# Tuning a minibinder against a Plantibacter GntR C-terminal domain-containing protein

The starting design is a 93-residue helical minibinder that lies against a helical face of a GntR C-terminal domain-containing protein from Plantibacter. All structures and binding changes here come from computer prediction rather than measurement.

Target sequence: MHPQHRGKAGLMSVAAAEGDGVRPRRIHLFQTLGALIGGVTRVTVPSLGDVERAALVAEMDVIVRLIGRADPVAYAEHSWRLMDHLVACCPNRILVTTARDALALLSPHLSVTAETEWLDWAELGVDFPILRDAVAEGDAIAAELAVERLFGMAASPA

Starting binder: MKEKIEKLRKKVEEYEAGDPTPEELIKLIEEIVEVMKRVKTPDEYWDAFKNLMMASFKLLKVLAAKKGGNGGIIKKLEKLKSKAIKALPRLRQ

Folding the sequences together gives this model.
């Protein structure tokens, strides 16, 4: 594990592991949320109507601008709102409940870490537009993969 | 739970209208974090949980505007990060 590359988890990175078996690692929680939001995205993107798709794309356009300004508090807020909006659009009620459980577990952490320089702004600037374009085009597979990269589950394209 | 959340929401509105100190802002963020950690069925209370998240982001924005730099804020937030991490539910089992 490369501590400086944990910042490539997109939303958050975690310094060295804090302890095994006593408390969940932040890395595992982020990966779990990434898998769940990725799955939400995969299921939801094909079901979006034109109005809802345009609204989500507009929200992502705001986030792309925030990434360009490297504004961590605004990015954390808008990315949380986007995740909430995607989950709300998801037609699978069990997935909605599960994703909300995971998001709620992460939310206290996001509320206190938004001020830190845990984010890799250069990587976000590559990966987030890929997500936005995939959603705009209705490409559910590309969108899911982009979410997974944003949560640090896979490396960004070279 | 709903009563506590409404109390916190009102307090955030008062802080937005006033001129709270960074210490007061951090303490209120800590209170919000503690309530978040106690929500056991967030899907059932999702609108209220969202209100807590939006309230915490409002306070963070006010705090950021008051400091201009992040040195002192980061140190104070490290204490809150430690408390939030320790209280995360176990995901292993």
């Amino acid at each position: 594990m490369h501590p400086q590359h944990r910042g490539k988890a997109g939303l958050m990175s975690v310094a060295a592991a804090e302890g095994d078996g006593v408390r969940p690692r932040r890395i595992h929680l982020f990966q779990t949320l990434g898998a769940l939001i990725g799955g939400v995205t995969r299921v939801t993107v094909p079901s979006l109507g034109d109005v809802e798709r345009a609204a989500l794309v507009a929200e992502m356009d705001v986030i792309v601008r925030l990434i360009g300004r490297a504004d961590p508090v605004a990015y954390a807020e808008h990315s949380w709102r986007l995740m909430d909006h995607l989950v709300a659009c998801c037609p699978n009620r069990i997935l909605v409940t599960t994703a909300r459980d995971a998001l709620a577990l992460l939310s206290p952490h996001l509320s206190v870490t938004a001020e830190t320089e845990w984010l890799d702004w250069a990587e976000l600037g590559v990966d987030f537009p890929i997500l936005r374009d995939a959603v705009a085009e209705g490409d559910a597979i590309a969108a899911e993969l982009a979410v997974e990269r944003l949560f640090g589950m896979a490396a960004s394209p070279a | 739970m709903k009563e506590k959340i409404e109390k916190l929401r009102k307090k955030v509105e008062e802080y937005e209208a006033g001129d709270p100190t960074p210490e007061e802002l951090i303490k209120l963020i800590e209170e919000i974090v503690e309530v978040m950690k106690r929500v056991k069925t967030p899907d059932e209370y999702w609108d209220a949980f969202k209100n807590l998240m939006m309230a915490s982001f409002k306070l963070l924005k006010v705090l950021a505007a008051k400091k201009g730099g992040n040195g002192g804020i980061i140190k104070k937030l490290e204490k809150l990060k430690s408390k939030a991490i320790k209280a995360l539910p176990r995901l292993r089992q």

Binder helix 3 supplies most of the interface. Its W46, F49, K50, M53, M54 and F57 gather around target W80, while D43, K50 and K61 form salt bridges with target R100, D84 and E77, respectively. Helix 4 runs along the target stretch from P108 to W118, and helix 2 touches target S107 and P108. Each trial modifies the best design so far, called the reference, and is compared with it.

## Trial 1: K50->L and I85->W

The predicted affinity of the K50->L, I85->W variant sinks far below that of the starting design. Binder K50 originally lies against target W80 and pairs with target D84, while I85 on helix 4 touches target H109. The variant has no reliable pose, so its contacts cannot be read. Either the lost charge or the added bulk could be responsible, and neither replacement is kept.

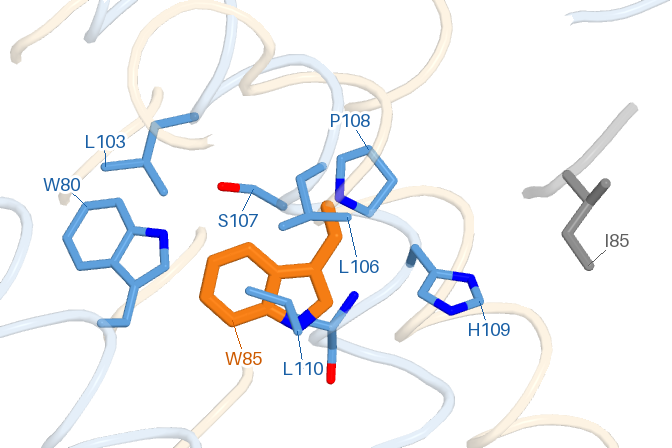
I85->W laid onto the earlier pose, with the old side chain in gray, the new one in orange and target residues, including P108 and H109, in blue. The close-ups each come from a single predicted structure, whose polar contacts are dashed; the description keeps to bonds found in a majority of the models.

## Trial 2: L60->I and E78->L

With L60->I and E78->L, modelled binding improves. Binder position 60 moves from target S111 to target V73, giving the branched isoleucine a nonpolar partner. Binder E78 has no consistent contact, and its leucine successor just grazes target V112.

The pose also shifts. Binder M36 and K37 on helix 2 leave the target, K81 gains packing against target P108 and a hydrogen bond to target S111, and binder E16 comes near the like-charged target E77. A better hydrophobic fit is a plausible explanation, though the credit cannot be divided between the replacements. Both enter the new reference.

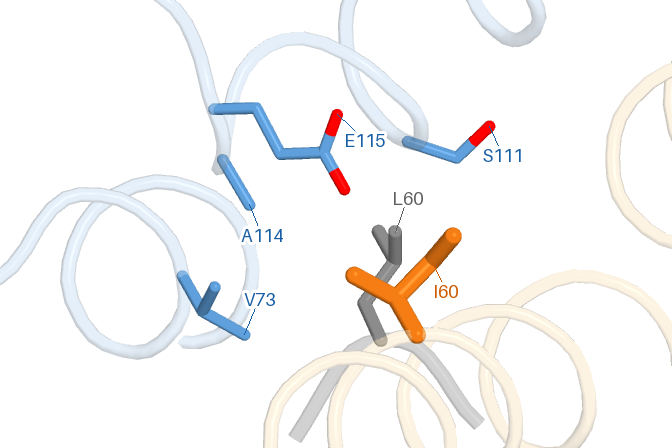
L60->I beside target V73, S111, A114 and E115.

## Trial 3: K50->L

Following K50->L alone, the target is expected to be bound far less well than by the reference. The lysine rests on target W80 and forms a salt bridge with target D84. Leucine loses both interactions and puts a nonpolar group against that aspartate, which probably leaves its charge poorly compensated. Elsewhere, binder I85 gains contact with target A104 and L105, but binder D43 loses the salt bridge it makes to target R93 in the reference. Lysine stays.

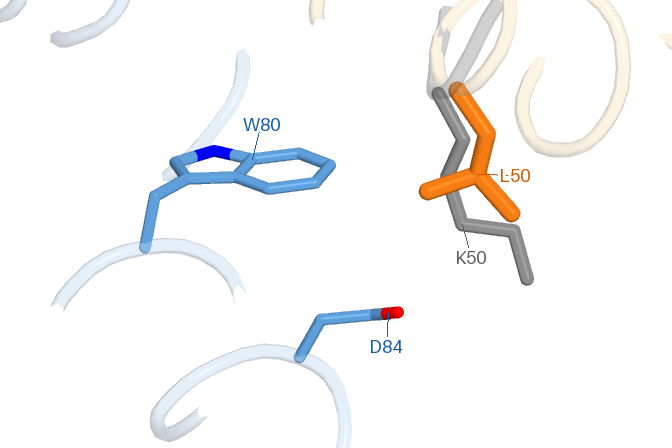
K50->L next to target W80 and D84.

## Trial 4: M54->I and F57->S

In the M54->I, F57->S variant, the binder's computed hold on the target is far weaker. In the reference, M54 covers target W80 and R81, and F57 sits against target A76, E77 and W80. No dependable pose emerges for the variant. Serine removes a broad nonpolar surface, and isoleucine is shorter and less adaptable than methionine, so either may disturb the packing around target W80. The pair is dropped.

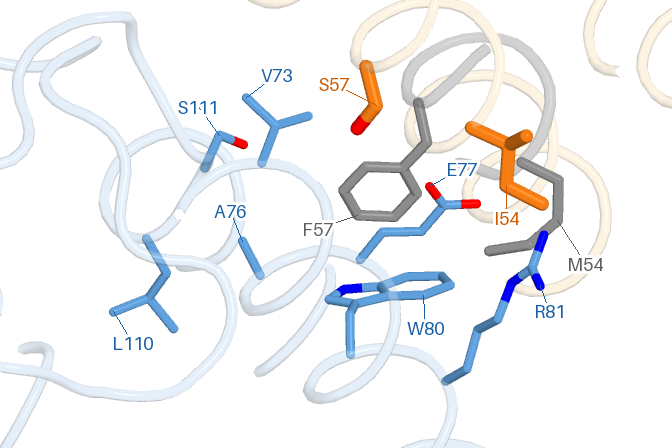
F57->S and M54->I among target residues including A76, E77, W80 and R81.

## Trial 5: W46->E

The W46->E variant's predicted affinity falls far below the reference. Binder W46 does two jobs: its ring presses against target W80, D84, R100 and L103, and it hydrogen bonds to that same D84. The variant cannot be placed with confidence. Glutamate lacks both the ring and a side-chain hydrogen bond donor, and it would probably repel the aspartate. Tryptophan is retained.

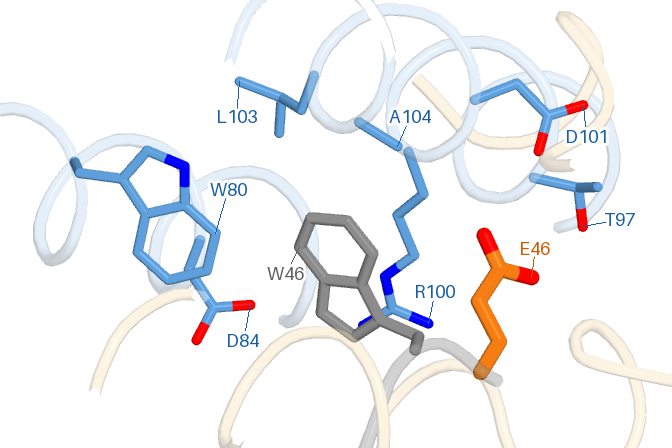
W46->E overlaid on the earlier pose, near target W80, D84, R100 and L103.

## Trial 6: E16->Y and D43->W

For E16->Y with D43->W, computed binding deteriorates relative to the reference. Binder E16, on helix 1, sits close to the like-charged target E77 but also pairs with target R81. Tyrosine instead touches and hydrogen bonds to that glutamate. At binder position 43, a salt bridge with target R93 becomes simple packing against it. The new aromatic contacts apparently do not repay the lost charge pairs, and both acids remain.

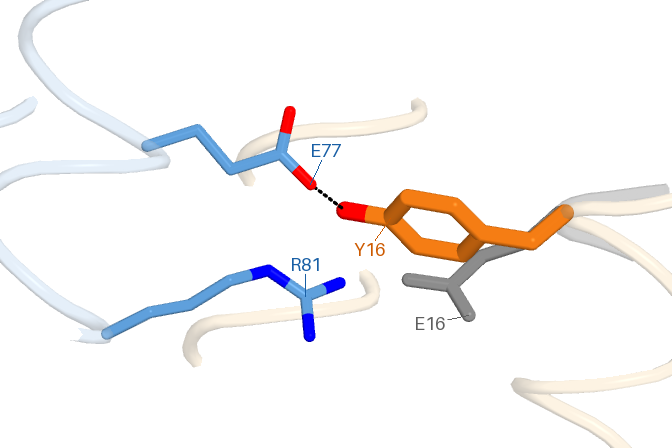
E16->Y with target E77 and R81.

## Trial 7: K37->E and W46->Y

After K37->E and W46->Y, the target is predicted to be bound much more poorly. Binder K37 has no regular target contact in the reference, whereas W46 is closely engaged with target W80, D84, R100 and L103. The variant gives no trustworthy pose. Tyrosine may fail to reproduce the indole's shape and hydrogen bond geometry, although the charge reversal at binder position 37 could also contribute. Neither is adopted.

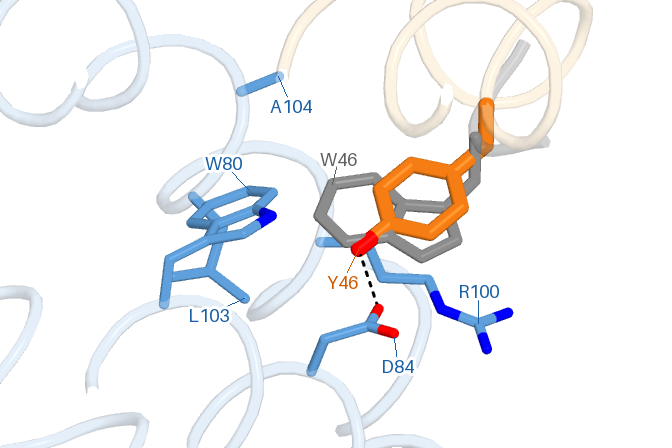
W46->Y amid target W80, D84, R100, L103 and A104.

## Trial 8: F57->V

In the F57->V variant, the modelled grip on the target is much weaker. The phenylalanine ring spans target A76, E77 and W80, and with valine the binder's placement becomes uncertain. Valine is also hydrophobic, but it is probably too short to cover this surface, and it is less favorable in a helix. This single replacement shows that position 57 matters in its own right, and F57 stays.

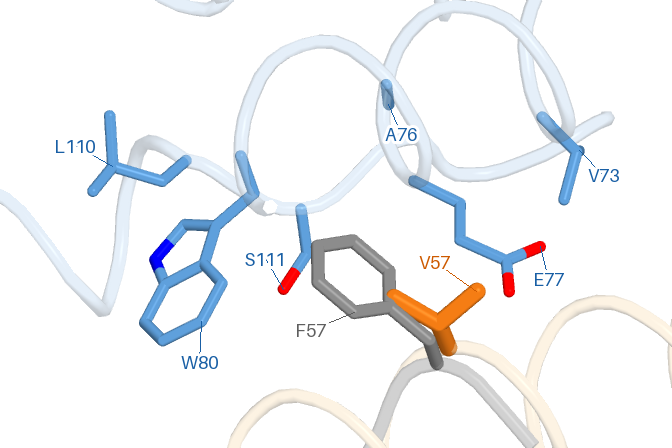
F57->V facing target residues including A76, E77 and W80.

## Trial 9: W46->D and F57->W

With W46->D and F57->W, expected affinity drops far below the reference. Both original rings contact target W80, and changing them together leaves no reliable pose. Aspartate would remove the packing and hydrogen bond of binder W46 while bringing a negative charge toward target D84, much as glutamate would in trial 5. That could explain the whole loss, so little can be concluded about tryptophan at position 57. The reference stands.

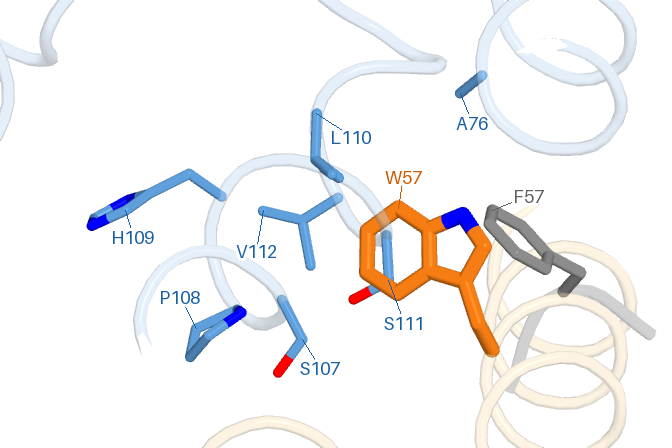
F57->W laid onto the earlier pose, with target A76 and S107 through V112.

## Trial 10: D43->Y and M54->D

For D43->Y plus M54->D, predicted binding worsens. The binder adopts a different pose, in which Y43 rests on target T97 in place of the aspartate's salt bridge to target R93. Binder D54 only brushes target R81, whereas methionine lies against both that arginine and target W80. An acid near an arginine might look attractive, but no salt bridge appears, and the lost nonpolar packing is a likely cost. Both replacements are discarded.

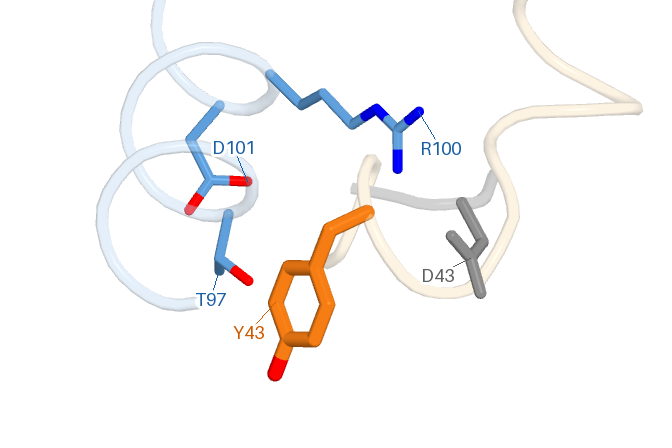
D43->Y near target T97, R100 and D101, with the old binder laid onto the new pose.

## Trial 11: W46->H

Following W46->H, the target is expected to be held far less tightly. The tryptophan's contacts with target W80, D84, R100 and L103 give way to an unresolved arrangement. Histidine is aromatic and can donate a hydrogen bond, but it is smaller and more polar. The site therefore seems to need the size and reach of the full indole, and W46 is kept.

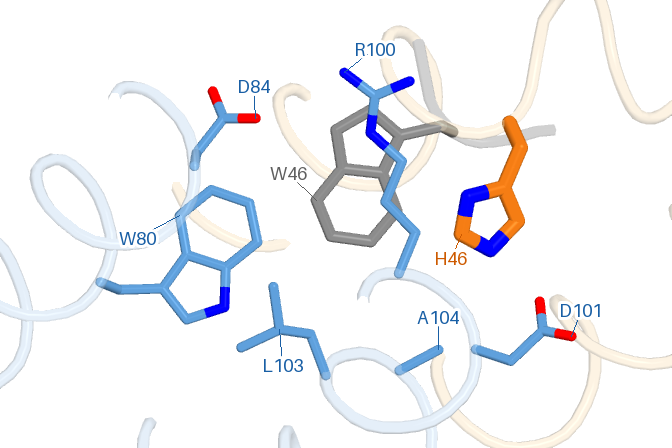
W46->H superimposed on the earlier pose, beside target W80, D84, R100 and L103.

## Trial 12: K50->R and A64->E

In the K50->R, A64->E variant, the binder's predicted hold is stronger. Arginine preserves the lysine's contact with target W80 and its salt bridge to target D84, despite approaching the positive target R100. Its flat guanidinium group may suit a site with both a ring and a carboxylate.

Binder A64 makes no lasting contact, while the longer glutamate reaches target V73, presumably through its methylene groups. Either replacement could supply the gain, and both pass into the new reference.

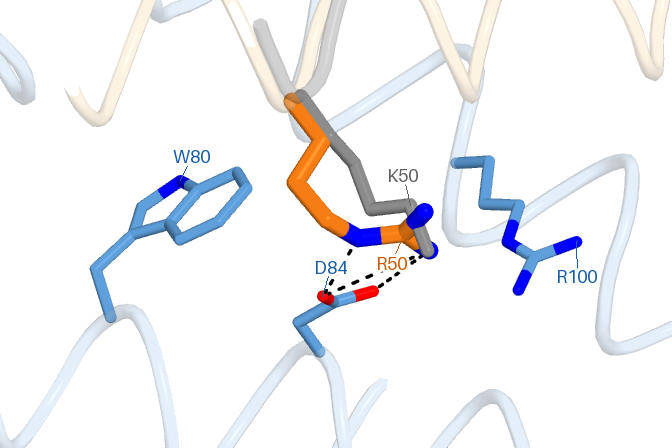
K50->R with target W80, D84 and R100.

## Trial 13: K61->E and L77->W

The computed affinity of the K61->E, L77->W variant lands far below the reference. Binder K61 lies against target V73 and pairs with target E77. Glutamate loses the salt bridge and hardly reaches the valine. On helix 4, L77 lightly touches target V112, and tryptophan finds no stable contact. Reversing a charge next to target E77 looks like the main cost, though it is not tested alone. Neither replacement is kept.

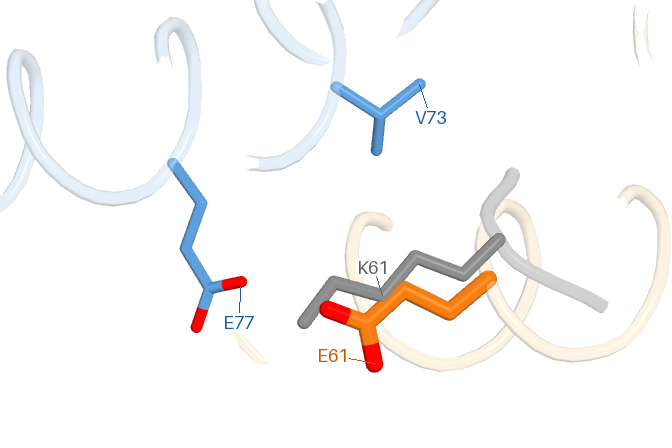
K61->E beside target V73 and E77.

## Trial 14: E16->D and W46->D

With E16->D and W46->D, modelled binding deteriorates sharply. In the reference, E16 pairs with target R81, and W46 contacts target W80, R100 and L103 while hydrogen bonding to target D84. The variant's pose is too uncertain to interpret. The result fits the earlier acidic replacements of binder W46, which may mask any effect of shortening E16. The reference is unchanged.

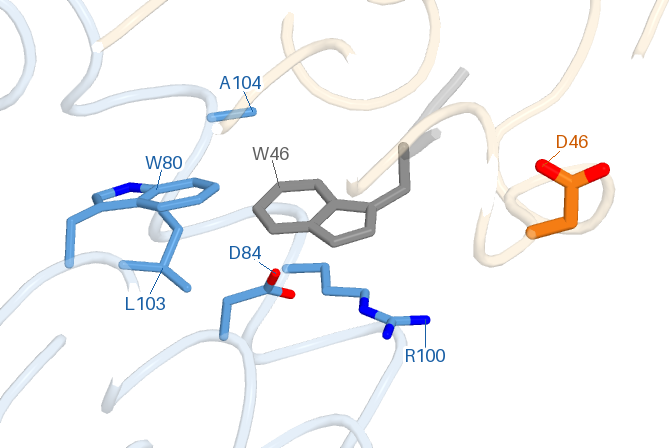
W46->D placed on the earlier pose, among target W80, D84, R100, L103 and A104.

## Trial 15: R50->M and R92->Q

After R50->M and R92->Q, the target is predicted to be bound far more weakly. Methionine still touches target W80 and D84 but cannot form the arginine's salt bridge. In a binder loop, R92 pairs with target D101, whereas glutamine has no steady partner. The pose shifts, and binder W46 loses contact with target W80. Both lost charge pairs may matter, and the result agrees with trial 3 in suggesting that packing alone is insufficient at position 50. Both arginines stay.

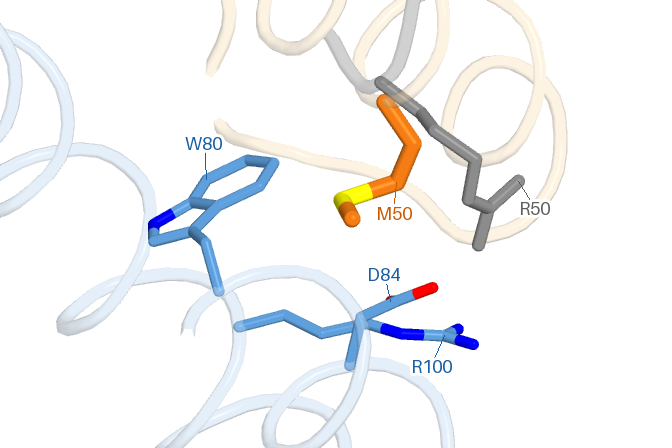
R50->M near target W80, D84 and R100.

## Trial 16: K81->F

In the K81->F variant, the computed hold on the target is stronger. Binder K81, on helix 4, touches target P108 and hydrogen bonds to target S111. Phenylalanine gives up that bond and settles against both target P108 and V112, and binder L77 also gains packing on that valine. Proline and valine offer a nonpolar surface, so covering it with a ring is probably worth more than the polar contact. This variant becomes the reference.

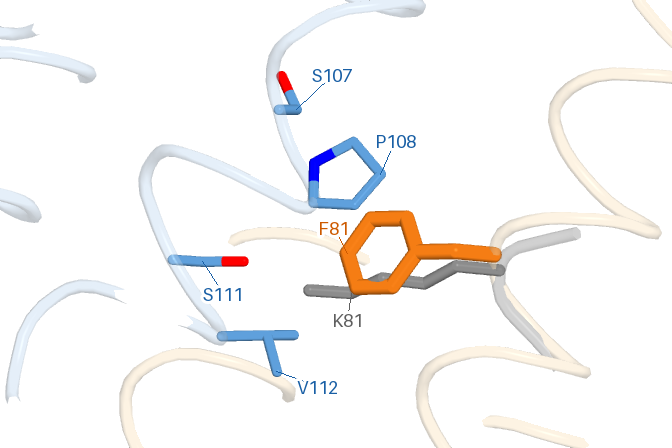
K81->F against target S107, P108, S111 and V112.

## Trial 17: K61->Y and I85->W

The predicted affinity of the K61->Y, I85->W variant sinks far below the reference. Binder K61 pairs with target E77, and I85 fits against target L105 and P108, but the variant has no convincing pose. Tyrosine removes the positive charge, and tryptophan may crowd helix 4. Neither position is ever changed alone, so the blame remains unassigned. Both replacements are rejected.

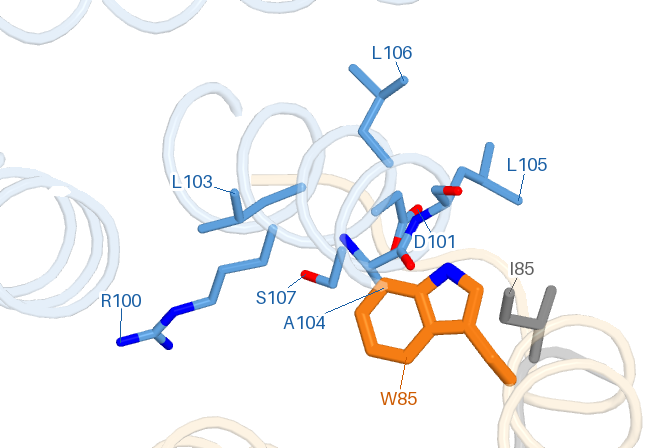
I85->W overlaid on the earlier pose, with target residues including L103, A104 and L105.

## The final design and what this target wants

The best design is the one from trial 16, carrying K50->R, L60->I, A64->E, E78->L and K81->F. It is predicted to bind far better than the start, with a confidently modelled interface.

Final binder: MKEKIEKLRKKVEEYEAGDPTPEELIKLIEEIVEVMKRVKTPDEYWDAFRNLMMASFKLIKVLEAKKGGNGGIIKKLLKLFSKAIKALPRLRQ

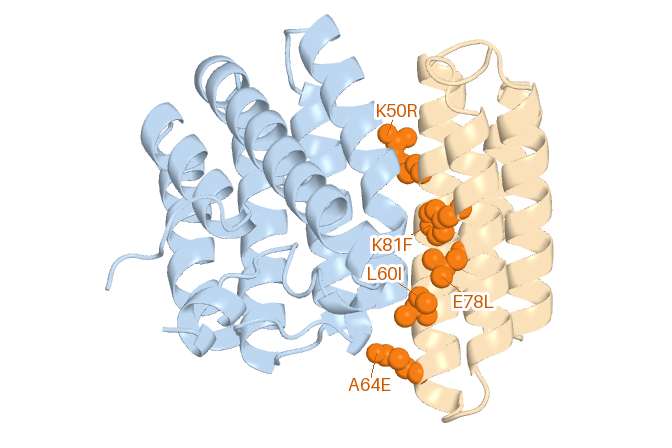
The whole final complex, with the target in pale blue, the binder in pale orange and side chains that differ from the start as orange spheres.

The predictions favor a helix that surrounds target W80 with large nonpolar side chains. Binder position 46 wants tryptophan, which combines broad packing with a hydrogen bond to target D84, and position 57 does much better with phenylalanine than with valine. Binder F49, M53 and M54 complete this cluster, although their individual contributions are untested.

Around that core, the predictions favor complementary charges. The clearest case is lysine or arginine at binder position 50, facing target D84. Evidence from paired replacements also supports keeping binder K61, D43 and E16 opposite target E77, R93 and R81, respectively.

The nonpolar surface formed by target V73, P108 and V112 appears to reward additional coverage. Binder F81 is the one gain shown in isolation, while I60, L78 and E64 each arrive as part of a pair. The changes to avoid, on these predictions, are shrinking the core aromatics, placing acids next to target D84 or in place of the lysine that pairs with target E77, and trading salt bridges for hydrophobic bulk.